User: The target is a DUF6869 domain-containing protein from Pseudomonadota.

Target sequence: MDKSAQEVASAWIEKWSQPNPAIGVDKFDLDFDIPRENPTLCLEAILEILKTIPADTMNHHFQVLAAGPLEDLLVEHGETYVGRIEELVRQRPDFRLLLNGVWGSGINPNVVKQLSKYWGNKW

Starting nanobody, numbered sequentially: QVQLVESGGGLVQPRGSLRLSCAASGFTHKIIAMSWYRQAPGKEREMVSTIWIRSGSTNYSDSVKGRFTISRDNAKNTVYLHMNSLKPEDTAVYYCNATTTRESPWGQGTQVTVSS

Computed backbone of the complex, before any changes:
Amino acid sequence: MDKSAQEVASAWIEKWSQPNPAIGVDKFDLDFDIPRENPTLCLEAILEILKTIPADTMNHHFQVLAAGPLEDLLVEHGETYVGRIEELVRQRPDFRLLLNGVWGSGINPNVVKQLSKYWGNKW
Amino acid sequence: QVQLVESGGGLVQPRGSLRLSCAASGFTHKIIAMSWYRQAPGKEREMVSTIWIRSGSTNYSDSVKGRFTISRDNAKNTVYLHMNSLKPEDTAVYYCNATTTRESPWGQGTQVTVSS
């Protein structure tokens, strides 16, 4: 049964609202298989999450979103998605802020180079 | 091989102070938060304090607010719990926990005993 981006986003927000998140219980989620197996759904879920949470580097959901799903998407599918990511970064201050929480280790060097002008204020 | 190594526990008099350390190594994914928990004999393990590594934001249980301070040294991948104004009820094994998106392992624990 296919999960919608809204369902994935809601489940992820709930998981990371718990004091002890249930890590590894469902591997087909935004933190494990979805960034690798379904990058379109991954990106759509990230965008749905941004509609709900504050775009604030002190917000815990925002920190996890950058360090987990967005970084994983860029590691696994960066070359395919860099154009879309660049478009989002140019259009959306919240996404640009989110991108600056991504550490570039493990990301294809050409993707890092293409995004580098947006990565000036890393947090 | 992920490791969390606690140190700094021991025996201390009431109103005394201790500093616990937790050094993290072997993680392949970014650590997003580190926490201290404690467990006294016959009681459930309880959260003491959490620090979010990138932002530095912190959270404390009500029982330790104002007495305990969590801090980090990102250069050493180490988190500290500064415990002041210690009470006999703070006696417990203190556990370090680190959370990534992929795992949330525990340290071995370090004993803190506040003598009467």

Reply: All structures and changes in binding described here are computed predictions, unconfirmed by measurement.

User: What does threonine in place of Ser55, in the binder's CDR2, do?

Reply: The mutant ranks lower than the starting design. Ser55 lies against the target's Met58 and hydrogen bonds to its Gln63. Threonine keeps the hydroxyl but adds a methyl group, which may crowd the site, though the mutant's placement is too uncertain to tell.

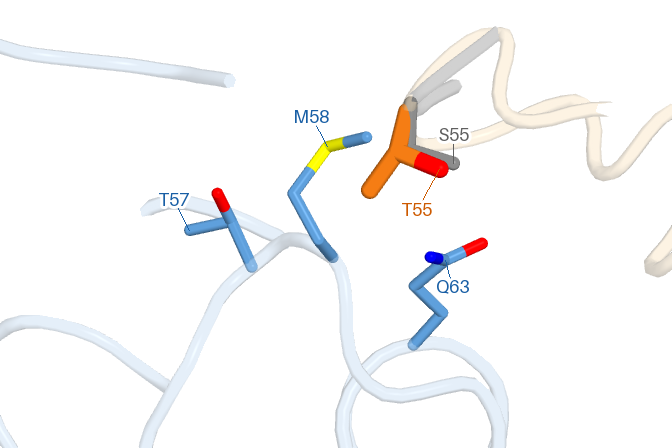
Threonine in place of Ser55, overlaid on the earlier pose near Thr57, Met58 and Gln63, with the old side chain gray, the new orange and target residues blue. Only one of the repeated predictions is pictured each time, with dashes for its possible hydrogen bonds; the text goes by what most predictions agree on, which may be fewer bonds.

User: Suppose that threonine comes with phenylalanine in place of Ile32, in CDR1?

Reply: The pair brings a large predicted loss. Ile32 rests on the target's helical Val64, but no dependable pose shows what the ring does there. Threonine is already unfavorable alone, so this says little about phenylalanine by itself.

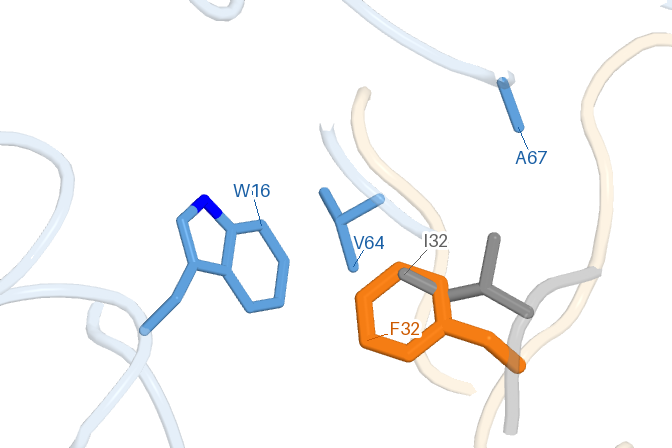
Phenylalanine in place of Ile32, with the target's Trp16, Val64 and Ala67.

User: And methionine in place of Ser55?

Reply: It is predicted to destabilize the complex. Methionine lacks the hydroxyl that serine offers the target's Gln63, and its own contacts are unresolved. Together with threonine, it suggests this position prefers a small side chain.

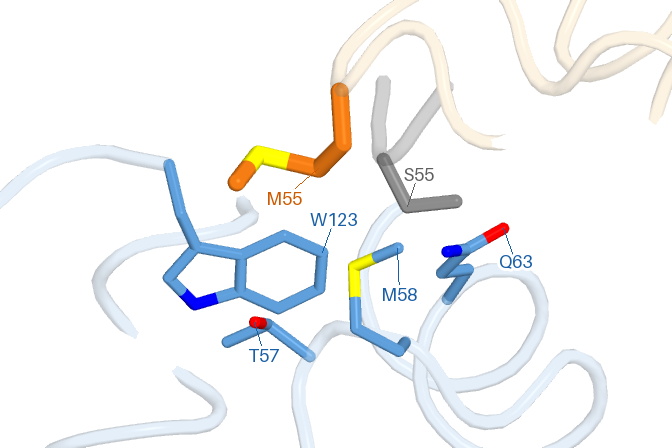
Methionine in place of Ser55, near the target's Thr57, Met58, Gln63 and Trp123.

User: What about asparagine in place of Arg54, also in CDR2?

Reply: This ranks worse. Arg54 hydrogen bonds to the backbone of the target's Gly101 and Trp123 and lies along Trp103 and Trp123. Short, polar asparagine may cover that aromatic surface poorly, but there is no reliable pose to check.

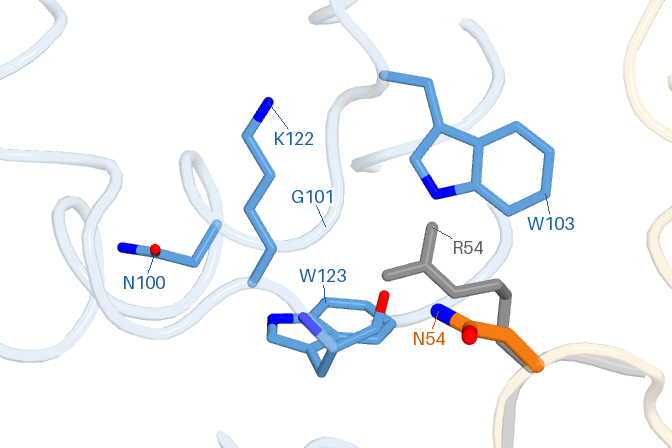
Asparagine in place of Arg54, overlaid on the earlier pose near the target's Gly101, Trp103 and Trp123.

User: How does arginine in place of Ser57 fare?

Reply: It is expected to reduce affinity. Ser57, in CDR2, hydrogen bonds to the target's His60. A long, charged side chain may be hard to accommodate there, although the model cannot place this mutant with confidence.

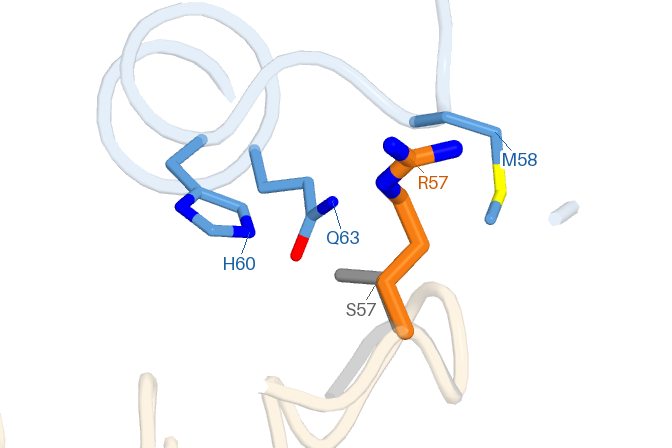
Arginine in place of Ser57, overlaid on the earlier pose near the target's Met58, His60 and Gln63.

User: What happens with alanine in place of Ser57 and aspartate in place of Thr99?

Reply: The mutant ranks far lower. Alanine removes the hydroxyl that meets the target's His60, while aspartate puts a charge where CDR3's Thr99 leans on the target's Trp16. Either could be costly, and the binding mode is too uncertain to separate them.

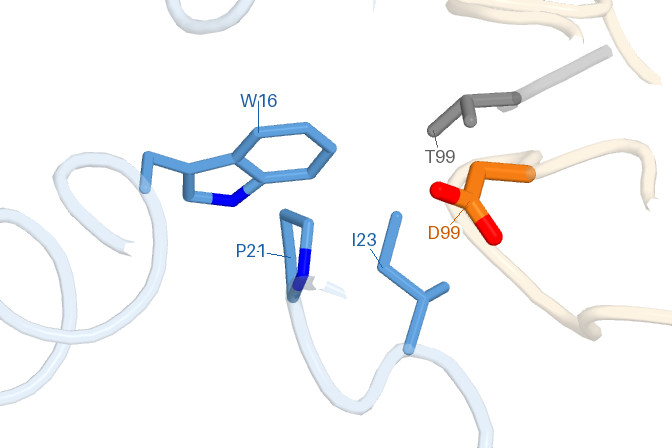
Aspartate in place of Thr99, with the target's Trp16, Pro21 and Ile23.

User: And alanine in place of Arg54 with proline in place of Ser55?

Reply: That is a predicted loss, so the starting design remains the current lead. Alanine lacks arginine's reach toward the target's tryptophans, and proline gives up the hydroxyl and constrains the loop. Both explanations are inferences, since no trustworthy pose emerges.

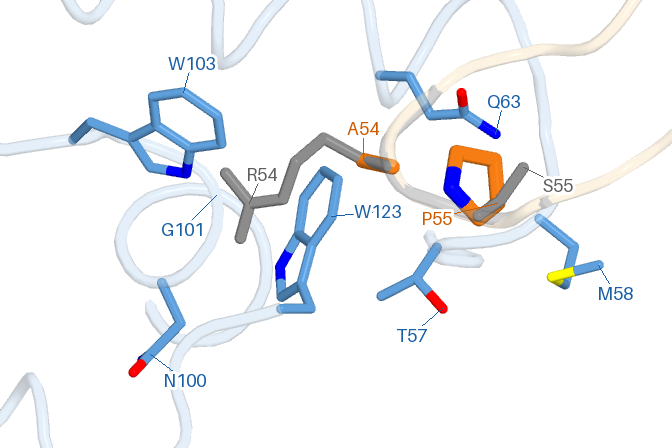
Alanine in place of Arg54 and proline in place of Ser55, overlaid on the earlier pose near the target's Met58, Gln63, Trp103 and Trp123.

User: In CDR3, what about serine in place of Thr101 and arginine in place of Glu103?

Reply: This mutant ranks worse. Thr101 sits against the target's Trp16 and Asp31, whereas serine hydrogen bonds to the backbone of Ala67 and touches Gly68. Glu103 only grazes the target's Ile23, while arginine reaches the target's Phe32.

The binder shifts, and its Ile32 gains contact with Ala67. However, its Lys30 loses a salt bridge to Glu71, Arg54 leaves Trp103, and Ser57 loses its bond to His60. These losses may outweigh the gains.

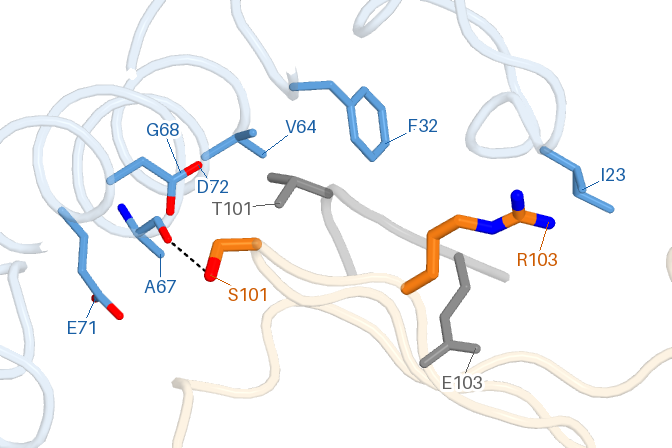
Serine in place of Thr101 and arginine in place of Glu103, with the target's Ile23, Phe32, Ala67 and Gly68.

User: What do leucine in place of Arg54 and phenylalanine in place of Thr100 do?

Reply: They are predicted to stabilize the complex greatly, and this mutant becomes the current lead. Leucine gives up arginine's backbone hydrogen bonds and nestles against the target's Gln63 and Trp123. Phe100 in CDR3, like the threonine before it, only brushes the target's Trp16 and Ile23.

Elsewhere, the binder's Ser55 now hydrogen bonds to His60 and Ser104 meets Ile23, while the Lys30 salt bridge and the Ser57 hydrogen bond disappear. Leucine's fit against the tryptophan is a plausible benefit, but neither substitution can be credited alone.

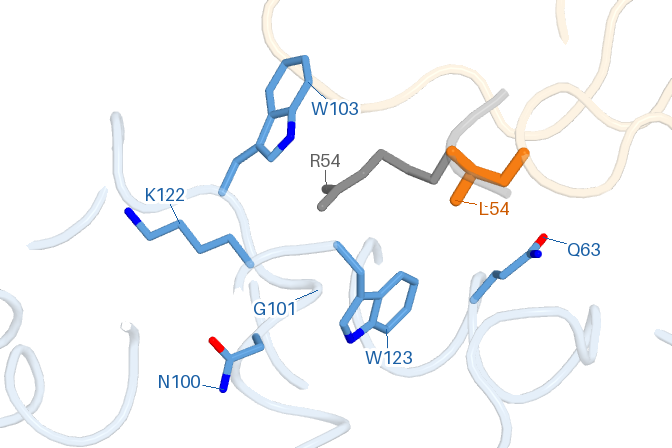
Leucine in place of Arg54, with the target's Gln63, Gly101, Trp103 and Trp123.

User: On that lead, what about isoleucine in place of Ser104?

Reply: The ranking is essentially unchanged, and serine stays. Both side chains touch the target's Ile23, so extra hydrophobic bulk at this CDR3 position seems to add little.

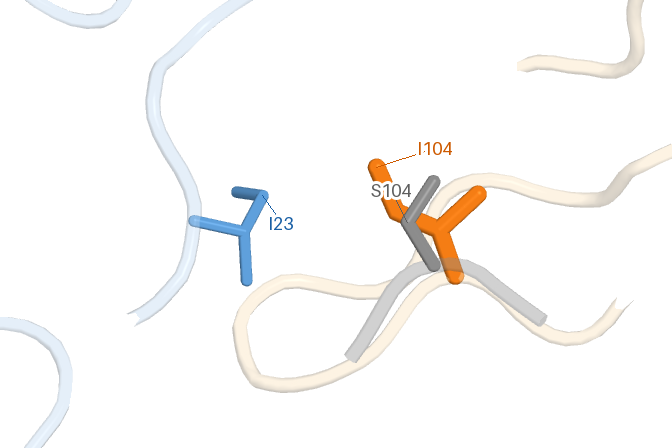
Isoleucine in place of Ser104, beside the target's Ile23.

User: And threonine in place of Ser55 with tyrosine in place of Thr101?

Reply: The pair is expected to reduce affinity sharply. In the current lead, Ser55 bonds to the target's His60, and Thr101 fits among Trp16, Asp31 and Gly68. Tyrosine may be too large for that space, but the pose is uncertain, and threonine at 55 is unfavorable by itself in the starting design.

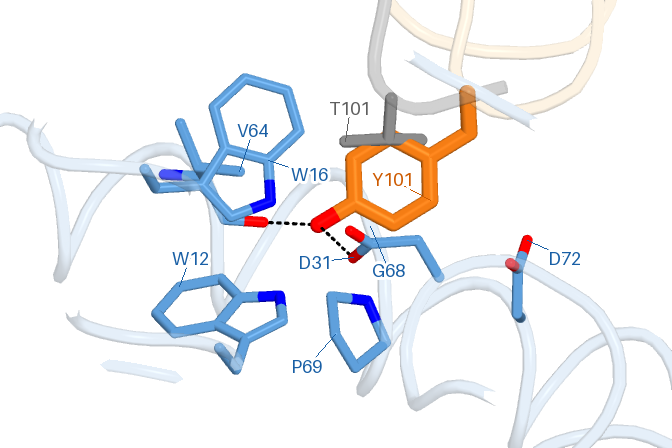
Tyrosine in place of Thr101, with the target's Trp16, Asp31 and Gly68.

User: What does glutamate in place of Leu54 do?

Reply: It ranks about level, so leucine is kept. Glutamate lies against the same target residues, Gln63 and Trp123, and the binder's Lys30 gains a hydrogen bond to the Trp123 backbone. The position apparently tolerates a charge, perhaps because glutamate's carbon stem supplies similar packing.

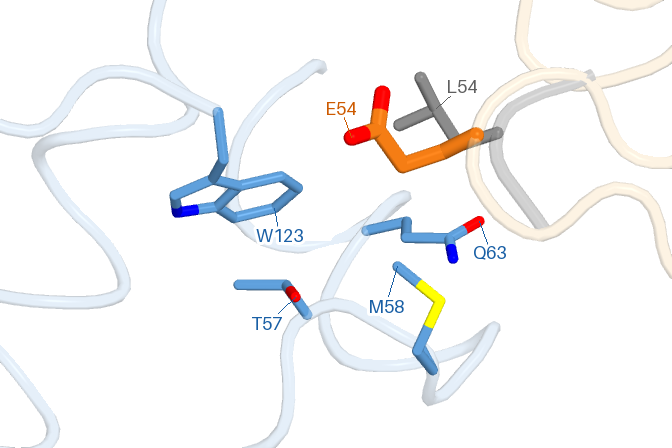
Glutamate in place of Leu54, with the target's Met58, Gln63 and Trp123.

User: How about serine in place of His29, in CDR1?

Reply: There is no clear predicted gain or loss, and histidine stays. Either residue only skims the target's Glu71 and Trp103, which fits a peripheral position.

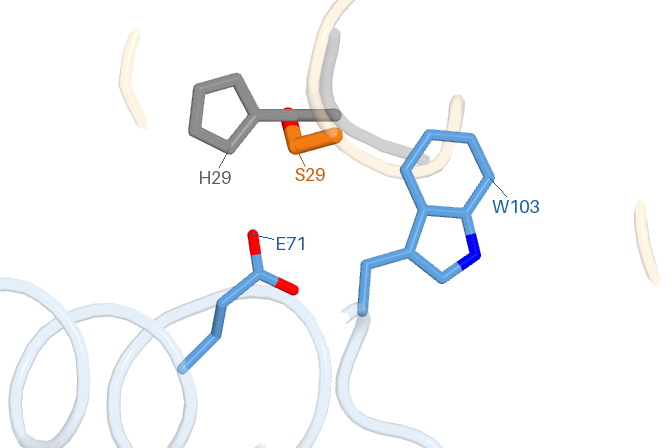
Serine in place of His29, near the target's Glu71 and Trp103.

User: What about phenylalanine in place of Ile32, on its own?

Reply: It ranks higher and becomes the current lead. Isoleucine touches only the target's Val64, whereas the ring spreads across Gln63, Val64 and Ala67. Broader coverage of this helix probably outweighs losing the binder's Lys30 bond to the Gly101 backbone and its Thr101 contact with Gly68. The earlier loss with this ring may reflect the accompanying Thr55 or the different background.

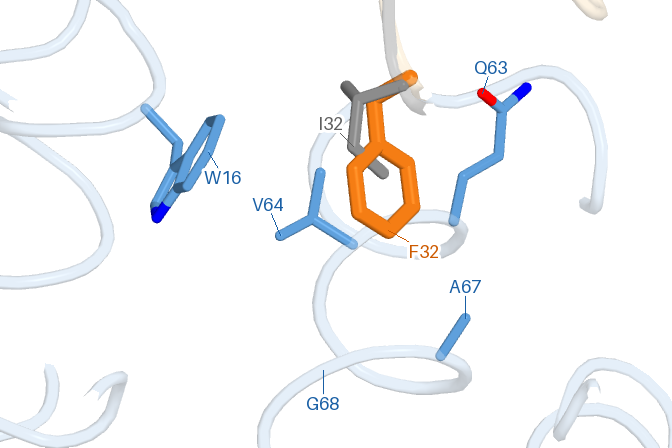
Phenylalanine in place of Ile32, with the target's Gln63, Val64 and Ala67.

User: And isoleucine in place of Thr28, in CDR1?

Reply: This is predicted to destabilize the complex, so threonine stays. Thr28 lightly touches the target's Trp103 and Ser105, while isoleucine makes no consistent contact. The binder's His29 gains contact with Trp103, and Lys30 gains a hydrogen bond to the Ala67 backbone and a salt bridge to Glu71, but framework Tyr37 loses its hydrogen bond to Asn20. These mixed changes do not clearly explain the result.

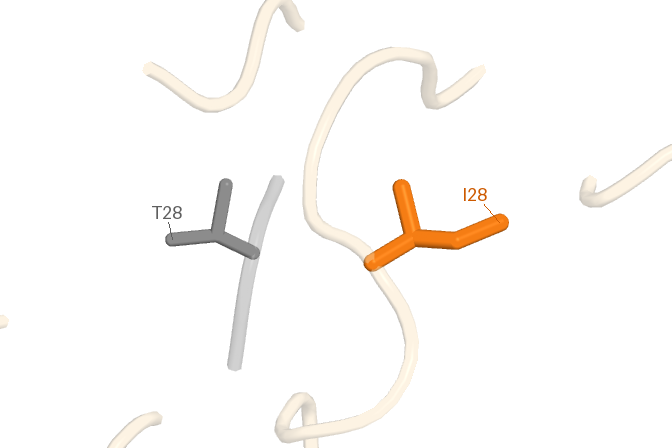
Isoleucine in place of Thr28, with the old binder overlaid on the new pose and no target residue near enough to draw.

User: What does arginine in place of Lys30 do?

Reply: It gives a predicted gain and becomes the current lead. Arginine keeps lysine's contacts with the target's Ala67 and Trp103 and adds a hydrogen bond to the Trp123 backbone. Its longer reach and flat guanidinium group plausibly suit a site offering both an aromatic ring and a backbone carbonyl.

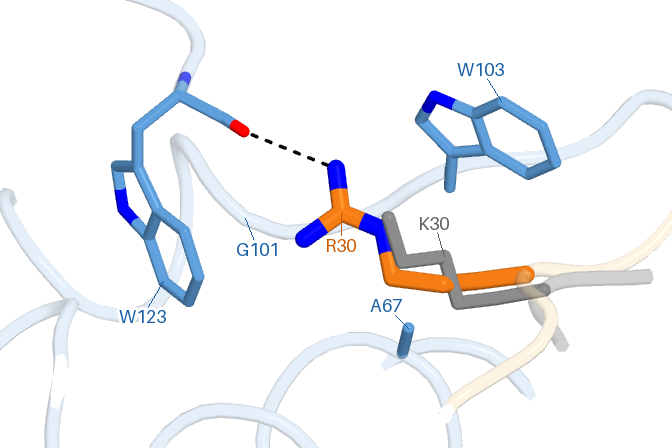
Arginine in place of Lys30, with the target's Ala67, Gly101, Trp103 and Trp123.

User: Which design is best overall?

Reply: The current lead, which carries Arg30, Phe32, Leu54 and Phe100. It ranks far higher than the starting design, and its interface is confidently predicted.

Final sequence: QVQLVESGGGLVQPRGSLRLSCAASGFTHRIFAMSWYRQAPGKEREMVSTIWILSGSTNYSDSVKGRFTISRDNAKNTVYLHMNSLKPEDTAVYYCNATFTRESPWGQGTQVTVSS

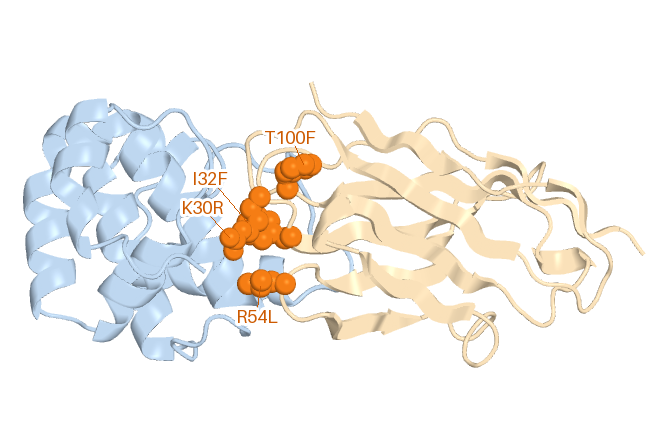
The whole final complex, with the target pale blue, the binder pale orange and side chains that differ from the start as orange spheres.

User: What does this target want from a binder?

Reply: The predictions favor covering the target's helix from His60 to Ala67 and its nearby tryptophans. The binder's Phe32 and Trp52 provide aromatic surfaces for the helix, while Phe27 and a long, hydrogen-bonding Arg30 meet Trp103. Position 54 suits leucine or glutamate against Gln63 and Trp123, both seen alongside Phe100, whose own role is unresolved. Position 55 favors a small serine that bonds to His60.

In CDR3, the binder's compact Thr99 and Thr101 rest on the target's Trp16. Arg102 hydrogen bonds to the backbone of the target's Asp31 and Phe32, though it sits near the like-charged Arg36.

The predictions disfavor larger residues at binder position 55, asparagine at 54, arginine at 57 and isoleucine at 28. Aspartate at 99 and serine or tyrosine at 101 are also suspect, but appear only in combinations.